The target is a lipocalin-like domain-containing protein from Actinomycetota, or possibly one domain of it. Its binding site is made mostly of arginine-rich loops, edged by a few helix and strand residues.

The target sequence is: MAIPPELLLGRWLHAHEEDTQDEMVFRPAAGKFPPARGRRGLDLKPDGSYAELRPGRDDRPEERAGRWTVEADDWLVVETESGASRRAMRIVAADGDAIVVRKPERE

The starting design, an 83-residue minibinder, is: MPESEREYVVRQARAYARYVIEEAEEDEYPEDEMRYLREVLEILEEGDGEIDEERLRALFREYPGYGRYIRESFEEYLALLRR

In silico complex, binder last:
């Protein structure tokens, strides 16, 4: 099933409280979350640019720039600008209120 | 069976501690910092529907330089429990 890319756009934070054993849930950053400073996140922009949101070692929020695309209709692929990190996550669901992905598998 | 508001807050604090531990393990944090994080989780899990605030604050004073945001999030959880 092809996921419309417009459902992936925006700034998303990991709602780890909603994860299952095999799935990760992301919610819009503007939404309400239980306290959890240092949530990791994804910022997916229309031009294919990506920011990984994460805590820095000095407790300051940090963004790492990169690129994103959807491969094979349902794989969210993100890569940092340096190329040091590449992740592929199978999209289970996306509806504008959540992105749910499976953990990537190594091939 | 509905979870009480207090039980919900405690469960969220535990989930947060586990999340921080998992991310720190992935990033290969030093063992002394990992021990600190595991001790935070242990304190949260040993509480019976409560957070042992005195014990957690003592731990935070012992490790004032660790930068995981967990102290600030703990204060938010405590504020929710006092409401």

Binder helices 1 and 4 face the target's His14, His16 and Glu17 and its loop stretches Pro34 to Arg40 and Arg54 to Asp59. Every structure and outcome here is a computed prediction, with no laboratory measurement behind it. Each candidate makes one substitution in the binder and is compared with the baseline, the best design so far.

The first candidate is Tyr29His, at a loop position with no consistent target contact. In this variant, the predicted interaction with the target is preserved. Histidine finds no lasting partner either, which probably explains the indifference.

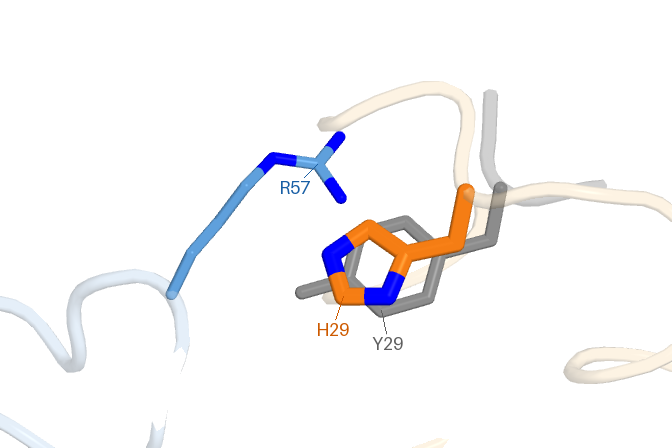
Tyr29His with target Arg57, showing the old side chain in gray, the new one in orange and target residues in blue. Only one of the repeated predictions is pictured each time, with dashes for its possible hydrogen bonds; the text goes by what most predictions agree on, which may be fewer bonds.

Arg68Tyr changes a helix 4 residue whose backbone hydrogen-bonds to target Asp59. Under this substitution, the interface is expected to become neither stronger nor weaker. Tyrosine rests against Asp59 without the hydrogen bond, apparently an even trade in this setting.

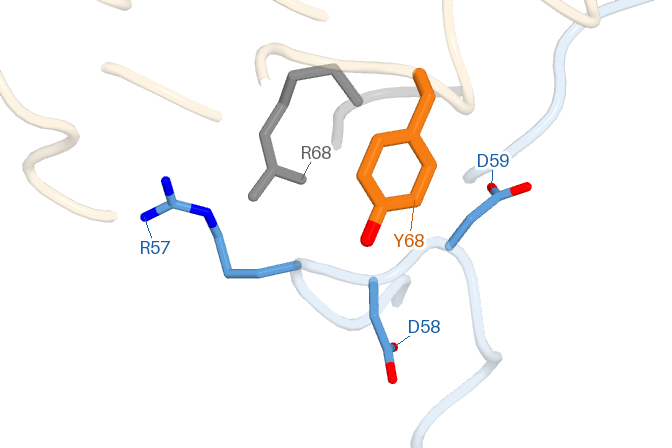
Arg68Tyr with target Arg57, Asp58 and Asp59, the old binder laid onto the new pose.

Near the end of helix 4, Leu80Glu replaces a leucine lying against target Pro35. The modelled variant looks like neither a better nor a worse binder than the baseline. Glutamate still touches Pro35, perhaps because its methylene groups supply enough nonpolar surface.

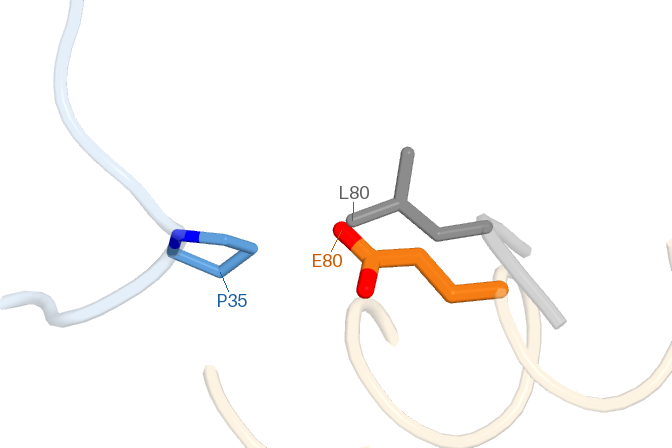
Leu80Glu with target Pro35.

Tyr69Asn alters a helix 4 ring that contacts target Arg37, Gly38, Pro55 and Asp59, spanning both loops. The predicted result for binding is a large gain, and this candidate becomes the baseline. Asn69 keeps the Arg37 and Asp59 contacts, gives up the others, and hydrogen-bonds to Asp59 through its own backbone. A smaller residue may let the helix settle more comfortably between the loops.

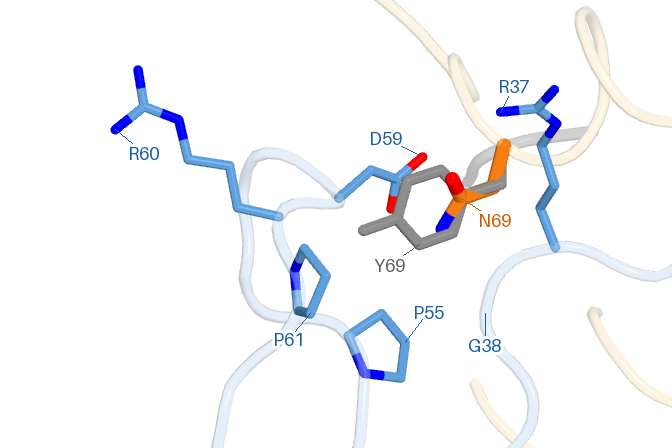
Tyr69Asn with target Arg37, Gly38, Pro55 and Asp59.

In helix 1, Tyr16Ala removes a ring that sits against target Ala36 and hydrogen-bonds to the backbone of Arg37. Once it is introduced, the predicted interaction weakens sharply. The binder can no longer be placed reliably, so there are no new contacts to interpret. Alanine offers neither ring nor hydroxyl, and either loss could matter.

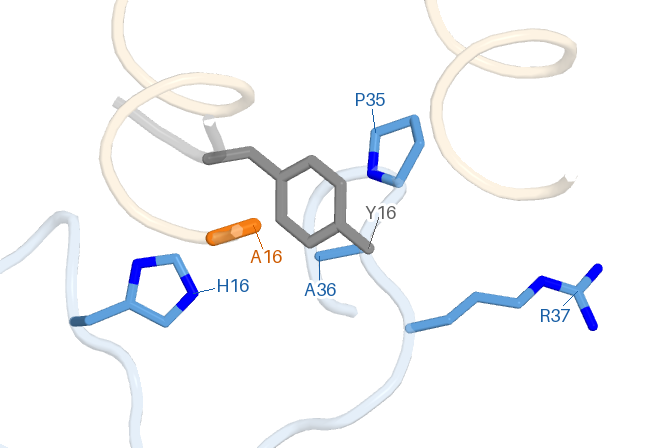
Tyr16Ala with target His16, Pro35, Ala36 and Arg37.

Asn69Gln lengthens by one methylene the side chain that touches target Arg37 and Asp59. Introduce it and what you get is a steep decline in predicted binding. The binder's placement again becomes uncertain. Since the amide group is retained, the position seems sensitive to reach as well as chemistry.

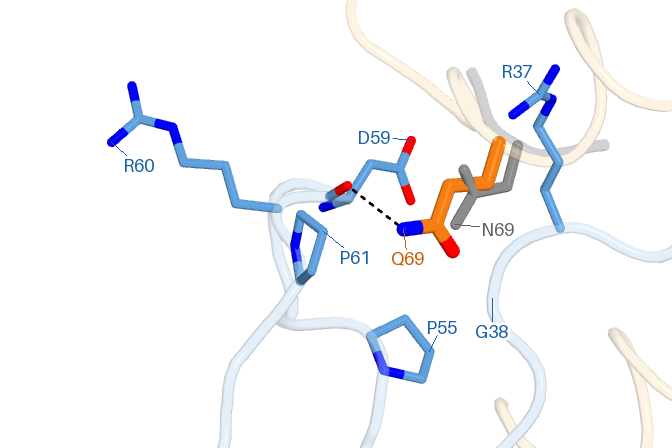
Asn69Gln with target Arg37, Gly38, Pro55 and Asp59.

Asn69Arg puts a long, positive side chain at the same spot beside target Arg37 and Asp59. The predicted interaction is greatly weakened. Yet Arg69 keeps those contacts and the backbone hydrogen bond, reaches Pro55 and forms a salt bridge with Asp59. The contacts alone do not explain the loss, although bulk or nearness to the positive Arg37 may contribute.

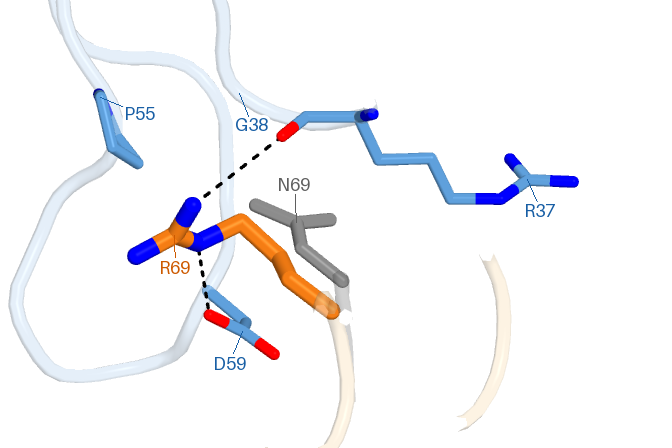
Asn69Arg with target Arg37, Gly38, Pro55 and Asp59.

Asp27Tyr replaces a helix 1 carboxylate that forms salt bridges with target Arg40 and Arg54. The modelled interface becomes neither stronger nor weaker. Tyr27 lies against Arg54 and hydrogen-bonds to it, while binder Glu23 loses its bridge to Arg40 and touches Pro55. The new contacts plausibly offset the lost charge pairs.

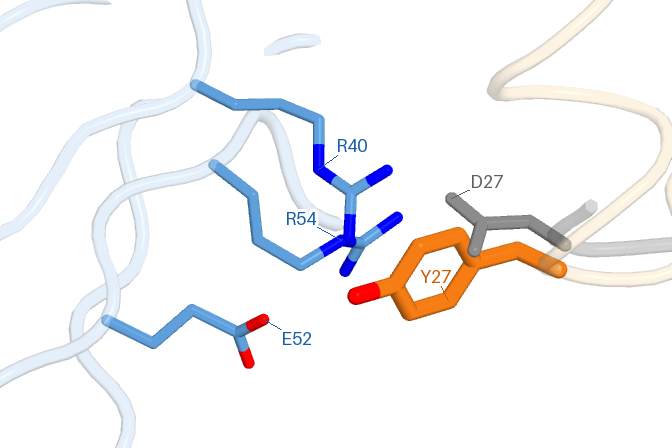
Asp27Tyr with target Arg40, Glu52 and Arg54.

One turn earlier, Glu23Ile changes a residue that both rests against target Arg40 and pairs with its charge. In the prediction, this variant looks like a better binder, and it becomes the baseline, carrying Asn69 with it. Ile23 contacts Arg40 and Pro55, and binder Tyr19 gains a hydrogen bond to target His14. Arginine has a hydrocarbon stem, and covering that surface near a proline may be worth more than this salt bridge.

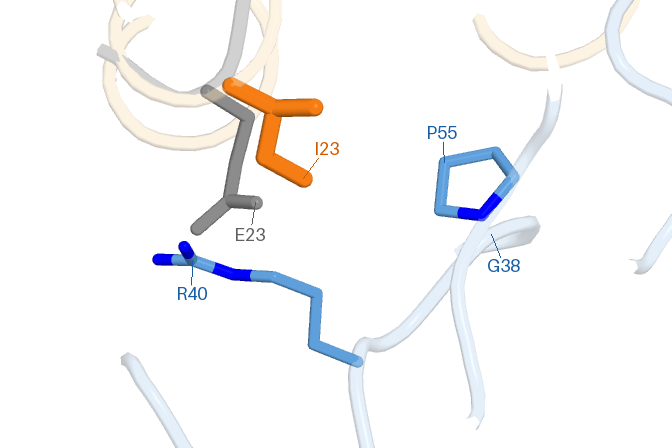
Glu23Ile with target Gly38, Arg40 and Pro55.

Ser73Val removes a helix 4 hydroxyl that hydrogen-bonds to the backbone of target Arg37. Predicted binding comes out level with the baseline. Valine nestles against Pro35, Ala36 and Arg37, and binder Asn69 gains a hydrogen bond to Arg37 while Tyr16 loses its own. Among these and other shifts, added nonpolar contact seems to balance lost hydrogen bonding.

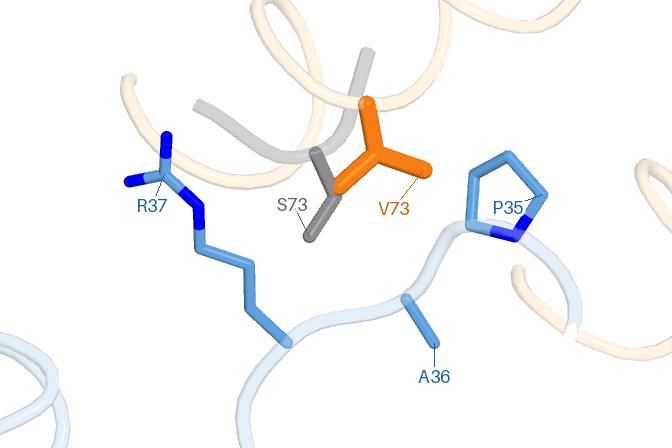
Ser73Val with target Pro35, Ala36 and Arg37.

Gly67Tyr adds a ring to a binder loop where glycine only grazes target Asp59. Once it is introduced, the computed interaction weakens greatly. Tyr67 merely brushes Arg57, and binder Asn69 no longer lies against Asp59, although Glu33 and Arg68 gain salt bridges to target Arg57 and Asp59 respectively. Glycine's small size or backbone freedom may help position the start of helix 4.

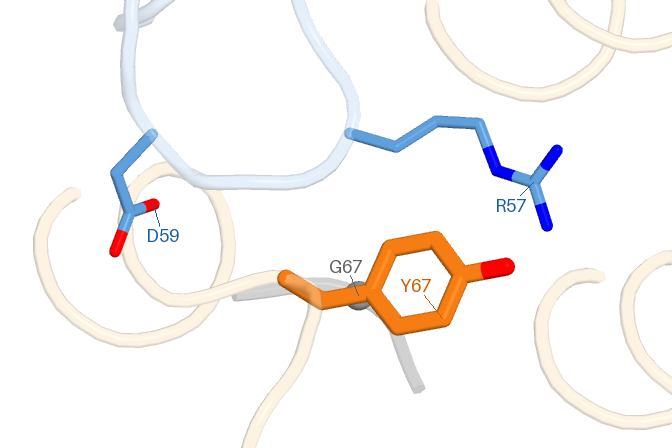
Gly67Tyr with target Arg57 and Asp59.

Asn69Asp keeps the size of the residue touching target Arg37 and Asp59 but makes it negative. The prediction is a large decline in binding. Asp69 still touches both, but the backbone hydrogen bond is gone and its carboxylate sits close to that of Asp59. Repulsion is the likely cause, so shortness alone appears insufficient.

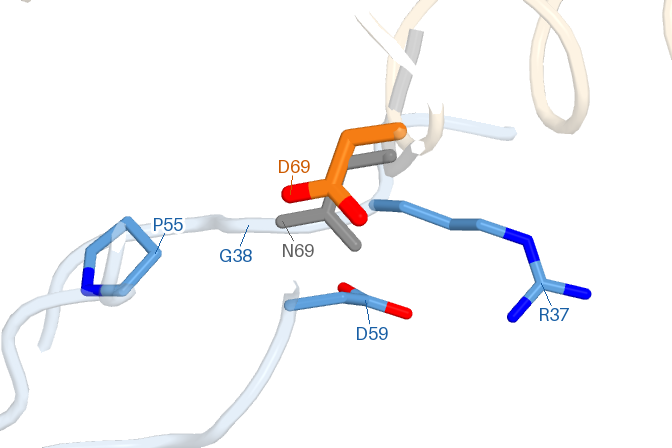
Asn69Asp with target Arg37, Gly38, Pro55 and Asp59.

Glu28Asp shortens a loop residue that has only glancing contact with target Arg57. The predicted interaction is preserved. Aspartate is just as marginal a neighbour of Arg57 and has the same charge, so little changes.

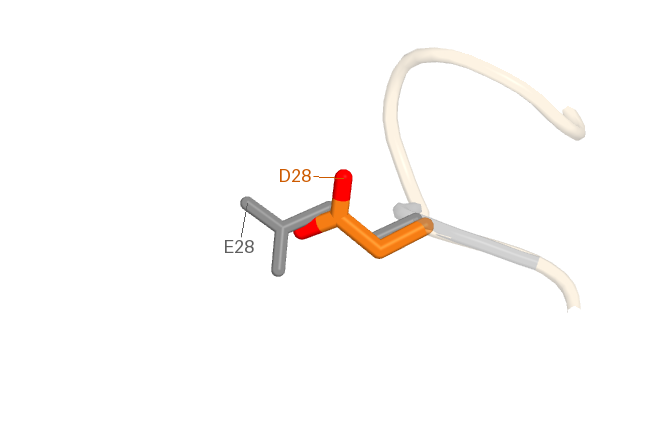
Glu28Asp, with no target residue close enough to be drawn.

Glu76Ala trims a helix 4 side chain that lies against target Pro35 and forms a salt bridge with Arg37. Under this substitution, the interface is expected to become much weaker. Alanine still touches Pro35, but the bridge disappears, as does the hydrogen bond from binder Tyr77 to the Pro35 backbone. This charge pair probably helps hold the helix against the loop.

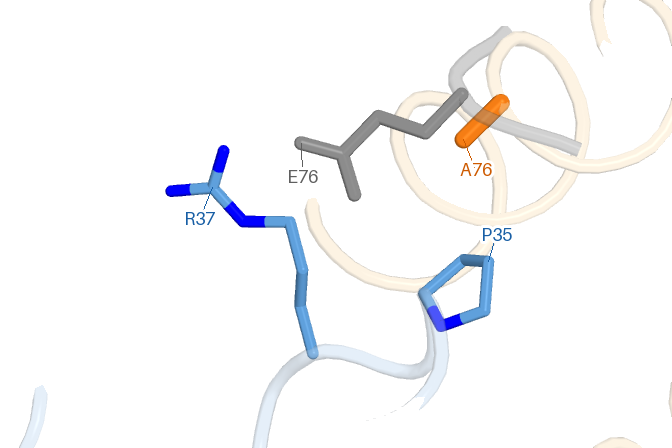
Glu76Ala with target Pro35 and Arg37.

Arg68Tyr returns on the baseline containing Ile23 and Asn69, where the arginine rests against target Asp59 and hydrogen-bonds to it through its backbone. The modelled variant looks like a worse binder. Tyr68 leaves Asp59 and only skims Arg57, and binder Asn69 loses its own backbone bond to Asp59. That bond was absent from the starting design, which may be why the same substitution cost nothing there.

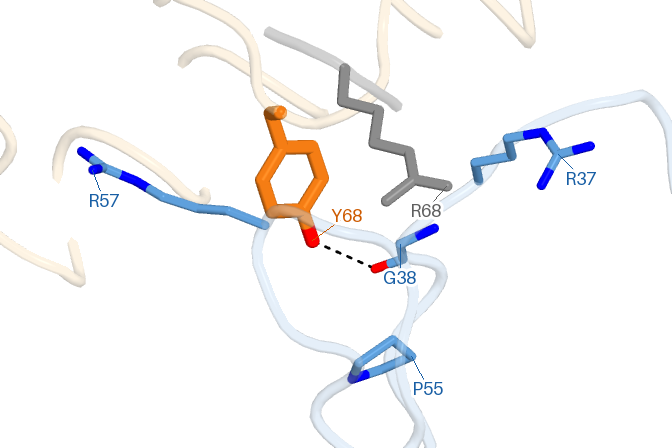
Arg68Tyr with target Arg37, Gly38, Pro55 and Arg57, the old binder laid onto the new pose.

Asn69Arg is also revisited with Ile23 present, again replacing the asparagine that touches target Arg37 and Asp59. The predicted result for binding is a large loss. Arginine makes the same contacts as on its earlier appearance, plus a hydrogen bond to the Gly56 backbone. Attractive contacts again fail to account for the outcome, and a poor fit for long side chains remains a plausible inference.

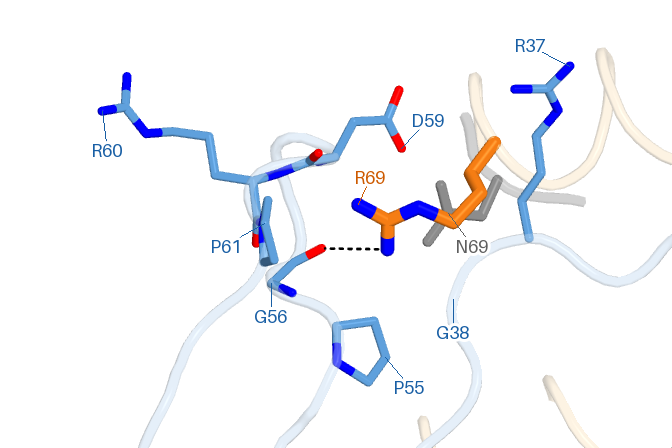
Asn69Arg with target Arg37, Pro55, Gly56 and Asp59.

Ser73Thr adds a methyl group to the residue that hydrogen-bonds to the backbone of target Arg37. Once it is introduced, the predicted interaction strengthens, and this candidate becomes the baseline. Thr73 keeps the bond and also touches Pro35. Binder Asn69 now hydrogen-bonds to the backbones of target Gly56 and Asp59, while Tyr19, Asp27 and Arg68 lose hydrogen bonds. Threonine seems to combine serine's hydroxyl with some of valine's nonpolar contact.

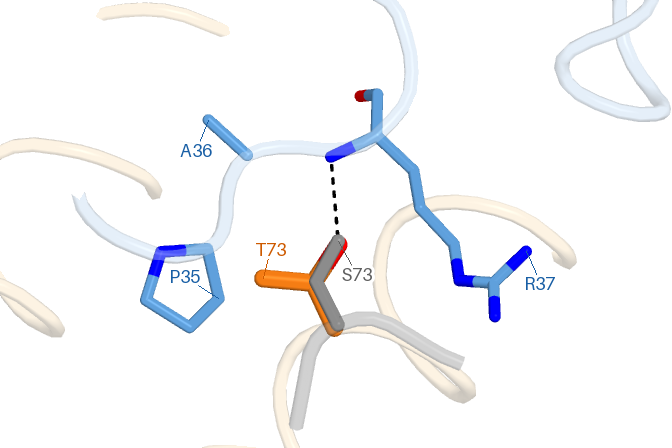
Ser73Thr with target Pro35, Ala36 and Arg37.

Glu26Gln neutralizes a helix 1 residue that forms a salt bridge with target Arg40. Introduce it and predicted binding declines. Glutamine makes only faint contact with Arg40 and Arg106, and binder Asn69 loses its bond to target Gly56. Because the two side chains are similar in size, the missing charge is the likeliest reason.

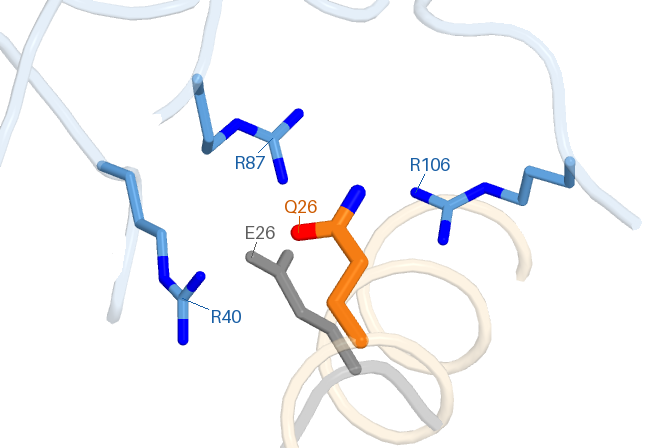
Glu26Gln with target Arg40, Arg87 and Arg106.

Next door, Asp27Gln removes the charge paired with target Arg40 and Arg54. The predicted interaction is preserved, so the baseline stands. Gln27 leans on Arg54 and hydrogen-bonds to the Pro55 backbone. Binder Tyr19 and Arg68 regain hydrogen bonds, while Asn69 loses the one to Gly56. As with tyrosine here, other contacts appear able to stand in for the salt bridges.

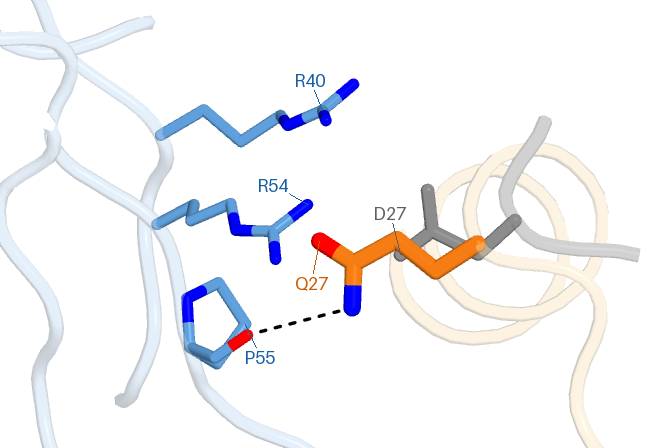
Asp27Gln with target Arg40, Arg54 and Pro55.

The best design overall is Glu23Ile/Tyr69Asn/Ser73Thr, which has a confidently modelled interface and is predicted to bind far better than the starting design.

Its sequence is: MPESEREYVVRQARAYARYVIEIAEEDEYPEDEMRYLREVLEILEEGDGEIDEERLRALFREYPGYGRNIRETFEEYLALLRR

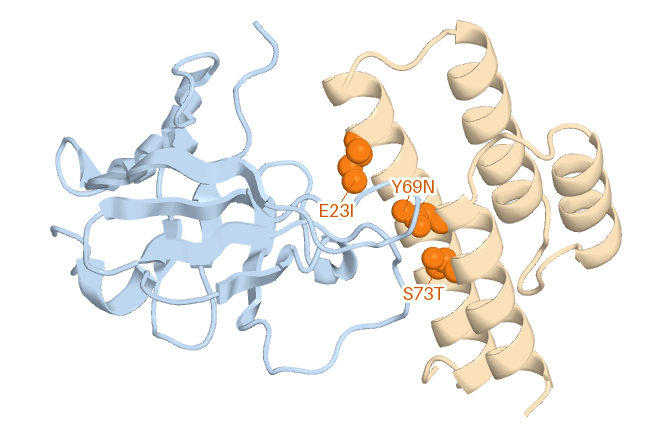
The whole final complex, with the target pale blue, the binder pale orange and the side chains that differ from the start as orange spheres.

The predictions favor a binder that grips the target loop from Pro35 to Arg40 with both helices. From helix 1, they favor Tyr16 against target Ala36 and the Arg37 backbone, a nonpolar isoleucine at 23 against Arg40, and a negative Glu26 paired with that arginine. From helix 4, they favor Thr73, which meets both Pro35 and the Arg37 backbone, and Glu76 paired with Arg37. Position 69, between the target loops, is the most selective of those explored: short, neutral asparagine is preferred to tyrosine, glutamine, arginine and aspartate. Binder Gln12, Tyr19, Glu72 and Tyr77 also contribute contacts, but their preferences are untested.

Binder positions 27, 28, 29 and 80 tolerate the substitutions tried. The predictions argue against trimming Tyr16 or Glu76 to alanine, neutralizing Glu26, placing a negative charge at 69 beside target Asp59, and putting tyrosine at 67 or, with Ile23 and Asn69 present, at 68. On this arginine-rich surface, the predicted value of a salt bridge depends on where it sits, and extra contacts do not make up for a side chain that suits its position poorly.